Designing a nanobody against a fungal thioredoxin-like protein

The site on this thioredoxin-like protein from Mucoromycotina poses a problem of mixed chemistry. A helix presents a histidine, small hydroxyl groups and acidic side chains, while a neighbouring loop and strand add nonpolar surface. A binder has to cover both kinds of surface and make up for the water it strips from the polar groups. All structures and changes in binding described here are computed predictions, and none has been checked by experiment.

Target sequence: MSIFSWFSTSPSSPSDADDVTKKDTCYHIEGFLSCSYFHTATEAADRLSVKYPNVKVDVSAYTKQQWPERSSELRKEFNTQHRTSPFIYEGCSAGQQNVVGGYSEFAKLIKATYKVNVPRD

Starting nanobody (VHH): EVQLVESGGGLVQPGRSLTLSCAASGFTFGIFYMGWYRQAPGKQRELVAAIISKYPVYADSVKGRFTISRDNAKNSIYLQMNSLRPEDTALYYCAALRFRGGKPYYYWGQGTQVTVSS

Here is the predicted structure of the unmutated complex.
């Protein structure tokens, strides 16, 4: 069973013009363990997924020594210049994923879309 | 002072299981990061598993075999280690991460030995 087979009911949605309440939304948060913004982004995502069951989140963590190599792989995969932790992207299927950015971009996106309170760093 | 006390290590045969426990004291509730590291003789300490907020993360070498969990009421984390292999032999450390003024500070337990051998 995939994480995208859930029956979803959304009690309120932001003014997104398309079917956000009828599709699973997937966020992927990658970062290094000693980065405070990585932990803040993960907490924000946890709050979001608790409130909106159609939001799925996975988290990948690296040591600070490992992060430069992983960050380089992500920049190549997404053809982006984002090099910092966290690196956040959306999309439930490989090859159909788009960069969100770091915590600032993620917080702005989810506040506009879902009406959630996000943790301060 | 933050204090972390590990237990549950031992000698086991390959393919068997162990559960490690770490009891934490000396910090307030709301620490967001606790985890398990291990160090084999002659090697650097490496991450095994951590809980970040409510999300478990795992080193690739243990994914699917090890499970981390947290019990906030007991101020403890656990590591269920299944399908143990000789290369899992190491001293296992509980770790906690706190930020002070935006700077990270790690706290470590004394370690508990896990030996996987015929």
């Amino acid at each position: 069973m995939s994480i995208f087979s859930w029956f979803s009911t959304s009690p309120s949605s932001p003014s997104d013009a398309d079917d956000v309440t009828k599709k699973d939304t997937c966020y992927h948060i990658e970062g290094f363990l000693s980065c405070s913004y990585f932990h803040t982004a993960t907490e924000a995502a946890d709050r979001l997924s608790v409130k909106y069951p159609n939001v799925k989140v996975d988290v990948s963590a690296y040591t600070k020594q490992q992060w430069p190599e992983r960050s380089s792989e992500l920049r190549k995969e997404f053809n982006t210049q984002h090099r910092t932790s966290p690196f956040i992207y959306e999309g439930c299927s490989a090859g159909q994923q788009n960069v969100v950015g770091g915590y600032s971009e993620f917080a702005k996106l989810i506040k506009a879309t879902y009406k959630v309170n996000v943790p301060r760093d | 002072e933050v204090q972390l006390v590990e237990s549950g290590g031992g000698l086991v045969q390959p393919g068997r299981s162990l559960t490690l426990s770490c009891a934490a004291s000396g910090f307030t509730f709301g620490i967001f990061y606790m985890g398990w590291y291990r160090q084999a003789p002659g090697k650097q300490r490496e991450l095994v598993a951590a809980i970040i907020s409510k999300y478990p993360v795992y080193a690739d070498s243990v994914k699917g075999r090890f499970t981390i969990s947290r019990d906030n009421a007991k101020n403890s984390i656990y590591l269920q280690m299944n399908s143990l292999r000789p290369e899992d032999t190491a001293l296992y450390y509980c770790a906690a991460l706190r930020f002070r003024g935006g700077k990270p500070y790690y706290y470590w337990g004394q370690g508990t030995q896990v030996t996987v051998s015929s």

Residues are numbered sequentially along each chain, with no antibody numbering scheme. At the start, the binder's CDR2 (I52, S53, K54, Y55 and V57) lies along the helix and strand. Its Y33, in CDR1, and framework residue L47 meet target L33, while L97, F99 and P104, in CDR3, cover the stretch from target S34 to H39. Each round mutates the running best, which is initially this design.

1. F32N, in CDR1, ranks about the same as the running best and is not kept. The phenylalanine only grazes target E43, and the asparagine only grazes target H39. Neither is much engaged in this pose, which may be why exchanging a ring for an amide matters so little.

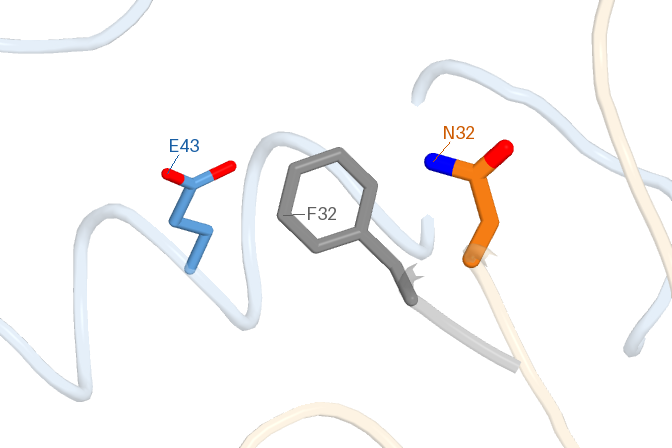
Binder mutation F32N beside target E43, with the old side chain in gray, the new one in orange and the target in blue. In every panel, a dashed line is a polar contact in that particular model; a bond that most other predictions lack is treated as absent in the text.

2. P104S, in CDR3, is predicted to be harmful. Proline rests against target S34, whereas serine finds no lasting contact. Elsewhere, binder S53 loses its hydrogen bond to target E43 and comes against D46. Proline restricts the backbone, so it may help shape the loop as well as touch the target.

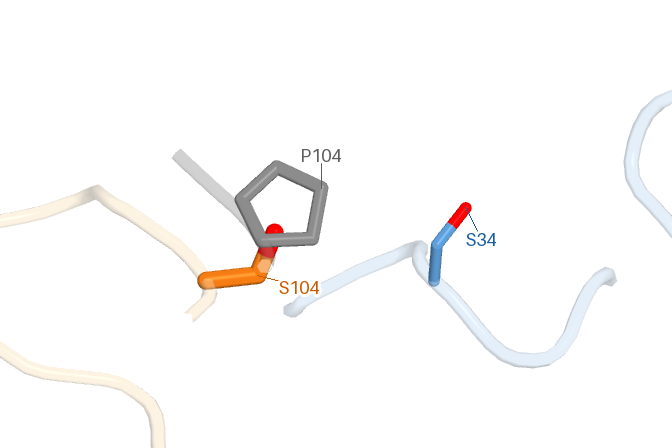
Binder mutation P104S, with target S34.

3. With Y55V, in CDR2, the modelled interaction gets far weaker. The tyrosine lies against target T42 and D46 on the helix and V57 and V59 on the strand, and it hydrogen-bonds to S49 and the backbone of D46. The valine variant cannot be placed reliably. A short branched side chain probably cannot span helix and strand, and it has no hydroxyl to offer.

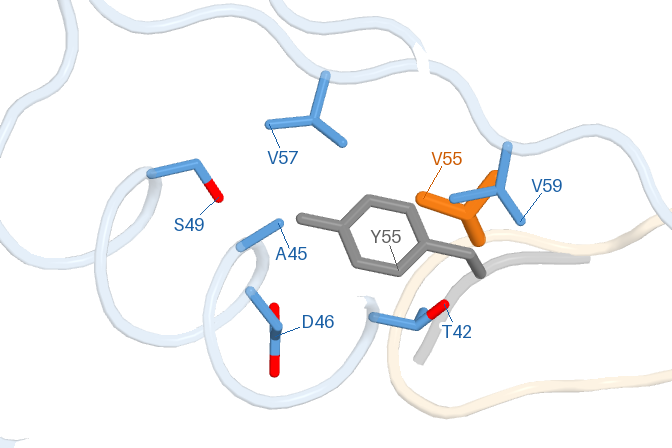
Y55V laid onto the earlier design's pose, with target T42, A45, D46, S49, V57 and V59.

4. F99T, in CDR3, ranks far worse. The phenylalanine covers target S34, C35, S36 and H39, where the loop runs into the helix. With threonine, the model settles on no dependable arrangement, plausibly because a small polar residue supplies little of the ring's broad surface.

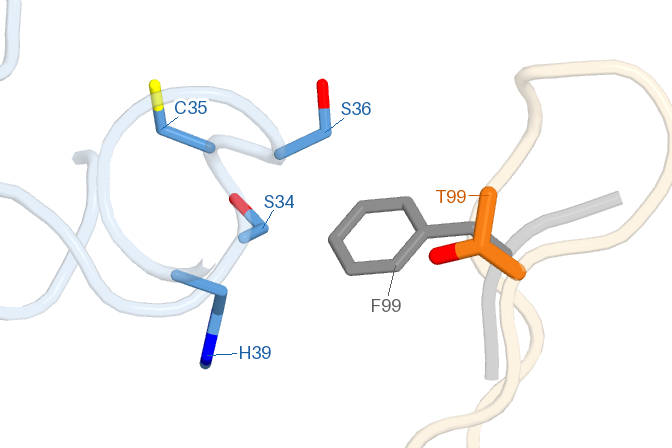
F99T overlaid on the earlier pose, with target S34, C35, S36 and H39.

5. K54H, in CDR2, is predicted to destabilize the complex greatly. Lysine lies against target D46, placing a positive side chain near an acid, while the histidine variant has no trustworthy pose. Histidine is shorter and mostly uncharged at neutral pH, so lost reach, lost charge or both could be responsible.

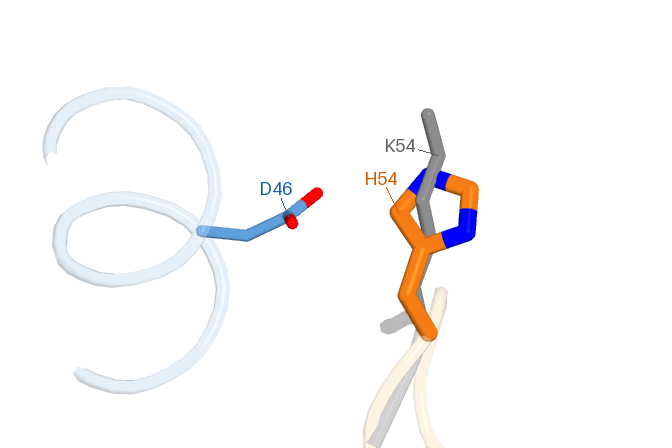
K54H placed on the earlier pose, beside target D46.

6. S53A, in CDR2, makes the nanobody less likely to bind, by the model. Serine sits against target T42 and hydrogen-bonds to E43, but alanine merely brushes D46. Since the mutation removes only a hydroxyl, it suggests that a polar partner for E43 is useful here.

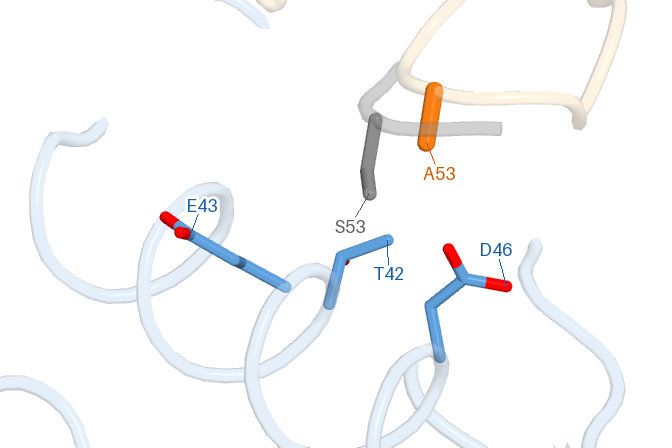
Binder mutation S53A, with target T42, E43 and D46.

7. Y33R, in CDR1, is predicted to be very harmful. The tyrosine ring packs against target L33 and H39, and with arginine the binding geometry becomes uncertain. Although target E43 is nearby, a flexible charged chain seems a poor substitute for a flat ring against leucine and histidine.

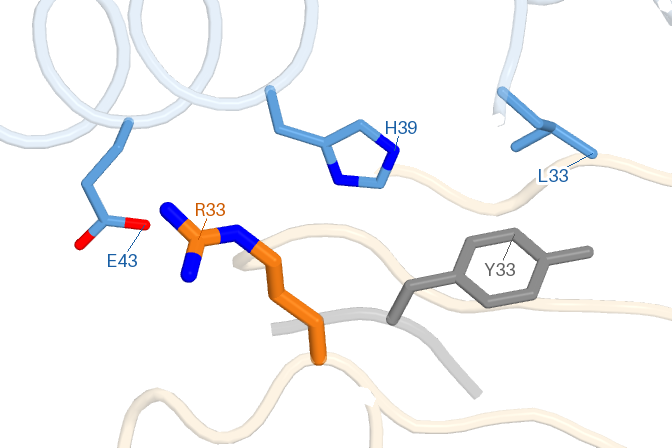
Binder mutation Y33R, with target L33, H39 and E43.

8. P104L ranks worse. Leucine keeps only a glancing touch on target S34, where proline sits snugly. CDR2 also loosens: binder S53 and Y55 lose their hydrogen bonds to target E43 and S49, respectively, and binder K54 leaves target D46. With both a polar and a nonpolar replacement falling short, proline's shape is the likelier asset.

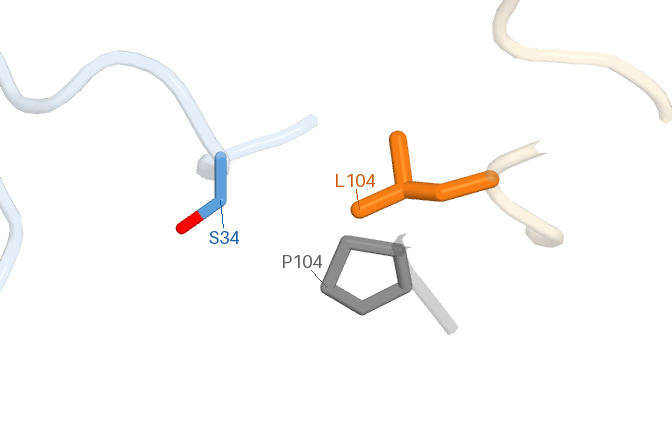
Binder mutation P104L next to target S34.

9. F99I weakens the modelled interaction. The ring's contacts with target S34, C35, S36 and H39 give way to a pose too uncertain to interpret. The penalty is smaller than with threonine, which suggests that nonpolar character helps but does not replace a large aromatic face.

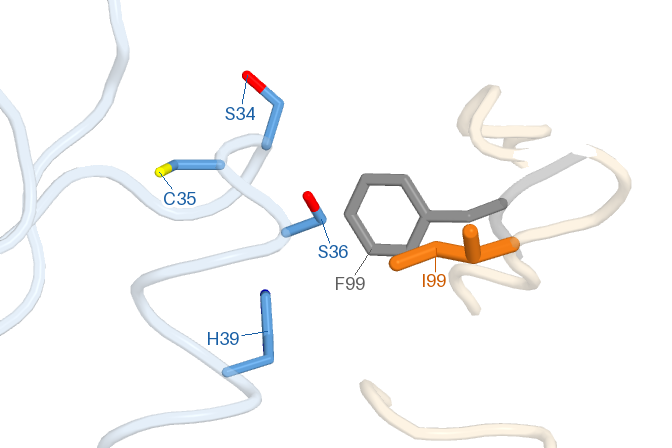
F99I superimposed on the earlier pose, with target S34, C35, S36 and H39.

10. Y106W, in CDR3, is predicted to destabilize the complex. Tyrosine only skims target L33 and S34, yet the tryptophan variant has no well-defined placement. The larger ring may be hard to accommodate, but such light contacts do not explain the result.

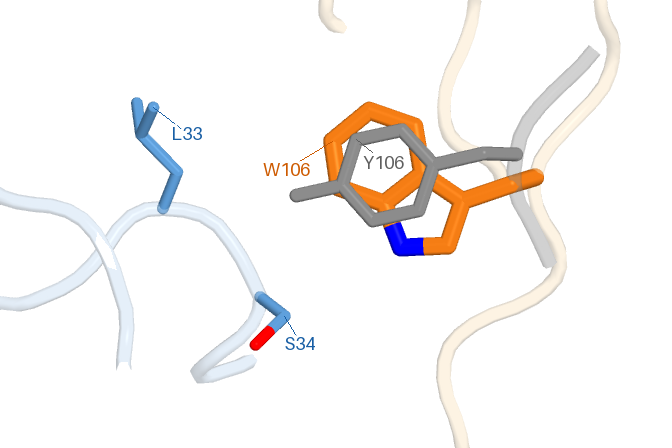
Binder mutation Y106W, with target L33 and S34.

11. After L97E, in CDR3, the design is far less likely to bind, by the model. Leucine leans on target H39, and no convincing complex emerges with glutamate. An acid can pair with histidine, but here the cost of taking a carboxylate out of water probably outweighs any attraction.

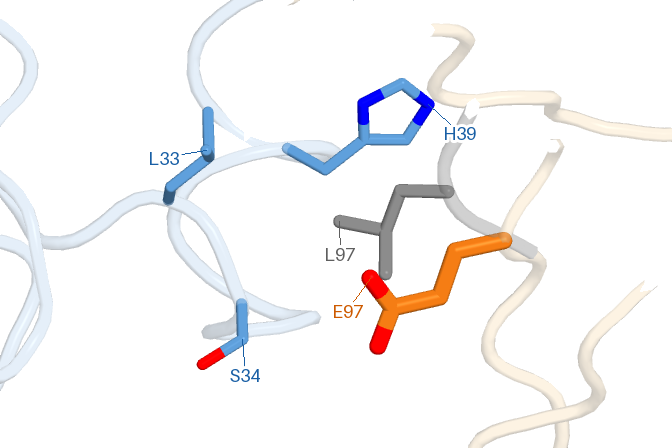
Binder mutation L97E, with target L33, S34 and H39.

12. Y55Q ranks far below the running best. The variant has no reliable pose to replace tyrosine's packing across the target's helix and strand or its hydrogen bonds to D46 and S49. Glutamine can form hydrogen bonds and valine is nonpolar, yet both fare badly, so the position appears to need the size and rigidity of the ring.

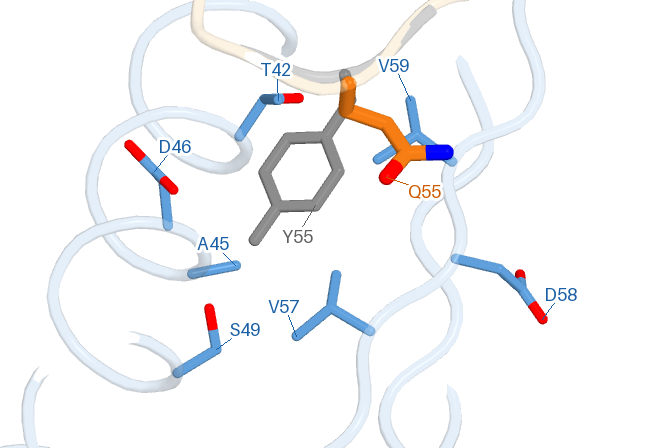
Y55Q laid onto the earlier pose, with target T42, A45, D46, S49, V57, D58 and V59.

13. Y106L is predicted to be harmful. Tyrosine's faint contact with target L33 and S34 disappears, as leucine makes no persistent contact at all. Since larger and smaller replacements both lose ground, tyrosine may support the conformation of CDR3, though the contacts cannot establish this.

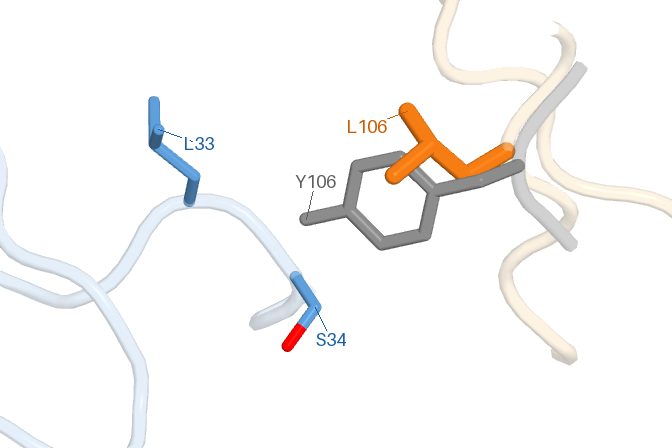
Binder mutation Y106L near target L33 and S34.

14. Y33F is predicted to be harmless but brings no gain, so the starting design remains the running best. Phenylalanine keeps the packing against target H39 but not L33, and binder S53 loses its hydrogen bond to target E43. Set beside Y33R, this suggests that the ring matters more than its hydroxyl.

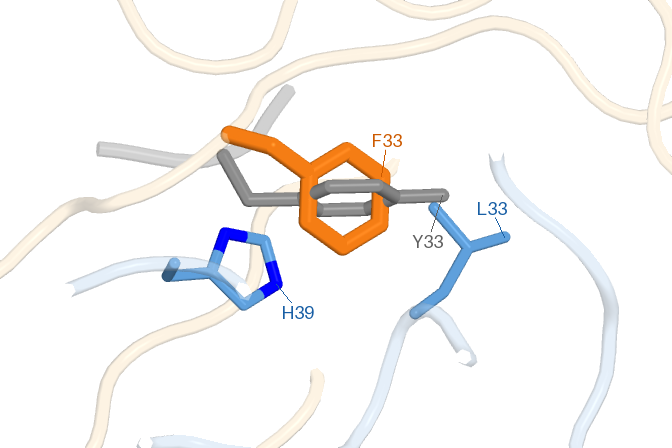
Binder mutation Y33F, with target L33 and H39.

15. S53K is predicted to stabilize the complex and becomes the running best. Where serine touches target T42 and hydrogen-bonds to E43, lysine lies along E43 and D46 and forms a salt bridge with E43. Binder Y55 also gains a hydrogen bond to target D46. A long, positive side chain plausibly suits this acidic helix face, consistent with the order of lysine above serine above alanine.

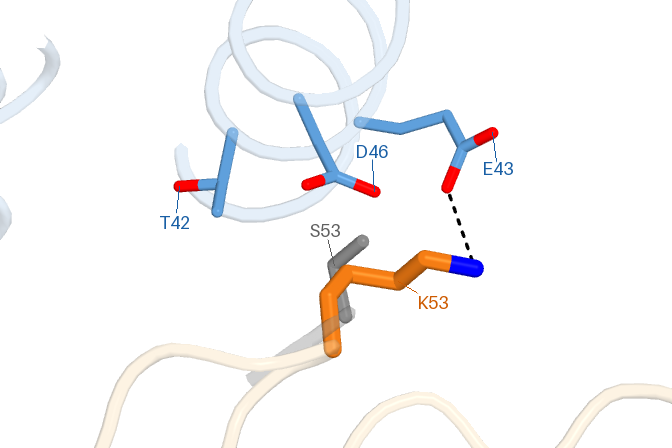
Binder mutation S53K, with target T42, E43 and D46.

16. F32N, now made on the design carrying S53K, ranks far worse and is discarded. In this background the phenylalanine presses against target H39, and the asparagine variant cannot be positioned with confidence. The same mutation is neutral in round 1, so position 32 seems to matter more once it engages the histidine. A tolerated substitution may not stay tolerated after another change.

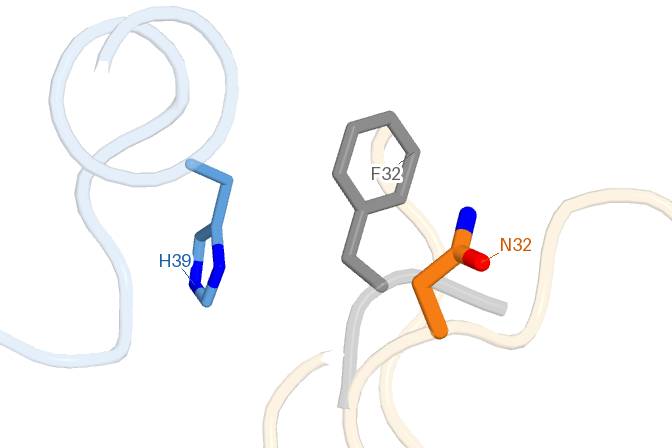
F32N overlaid on the earlier design's pose, with target H39.

17. With F32T, the modelled interaction gets far stronger, and the mutation joins S53K in the running best. Threonine sits against target H39, as phenylalanine does. Meanwhile, binder I52 loses contact with target T42, and binder K54 and Y55 lose hydrogen bonds to target S49, so the contacts do not account for the gain. One possibility is that compact, branched threonine fits more easily than the ring while offering a methyl group that asparagine lacks.

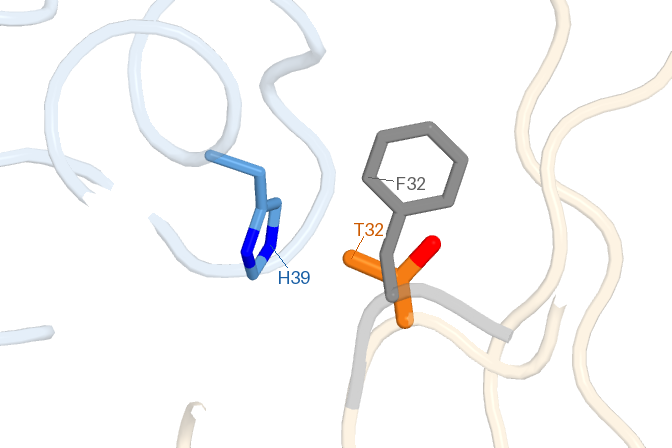
Binder mutation F32T beside target H39.

The best design overall carries F32T and S53K. It ranks far better than the start, and its interface is predicted with confidence.

Final sequence: EVQLVESGGGLVQPGRSLTLSCAASGFTFGITYMGWYRQAPGKQRELVAAIIKKYPVYADSVKGRFTISRDNAKNSIYLQMNSLRPEDTALYYCAALRFRGGKPYYYWGQGTQVTVSS

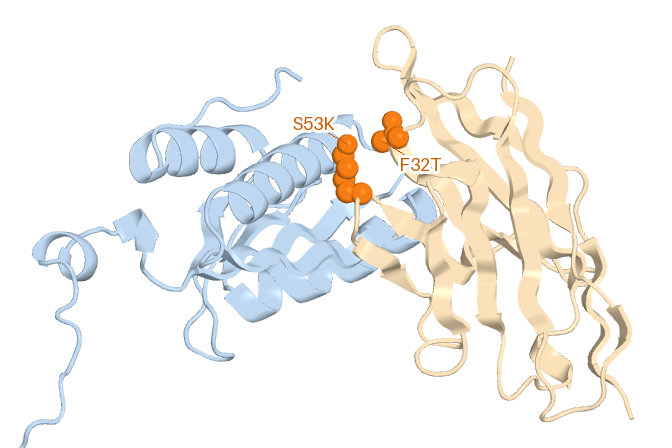
The whole final complex, with the target in pale blue, the binder in pale orange and the side chains changed by F32T and S53K as orange spheres.

Against this target, the predictions favor positive charge facing the helix's acids and aromatic rings on the surfaces around them. Binder K53 and K54 form salt bridges with target E43 and D46, respectively. Binder Y55 spans helix and strand, F99 covers the start of the helix, and position 33 accepts tyrosine or phenylalanine against target H39. With K53 in place, threonine is the preferred residue of those tried at binder position 32. Binder L47, I52 and V57 add nonpolar packing, although no round tests them.

The predictions also favor keeping binder L97, P104 and Y106, even though their direct contacts are modest. They argue against smaller, nonaromatic residues at 55 or 99, arginine at 33, glutamate at 97, alanine at 53, histidine at 54, and asparagine at 32 alongside K53. Charge appears to help where it meets the acidic side of the helix, and to hurt where it replaces packing around target L33 and H39.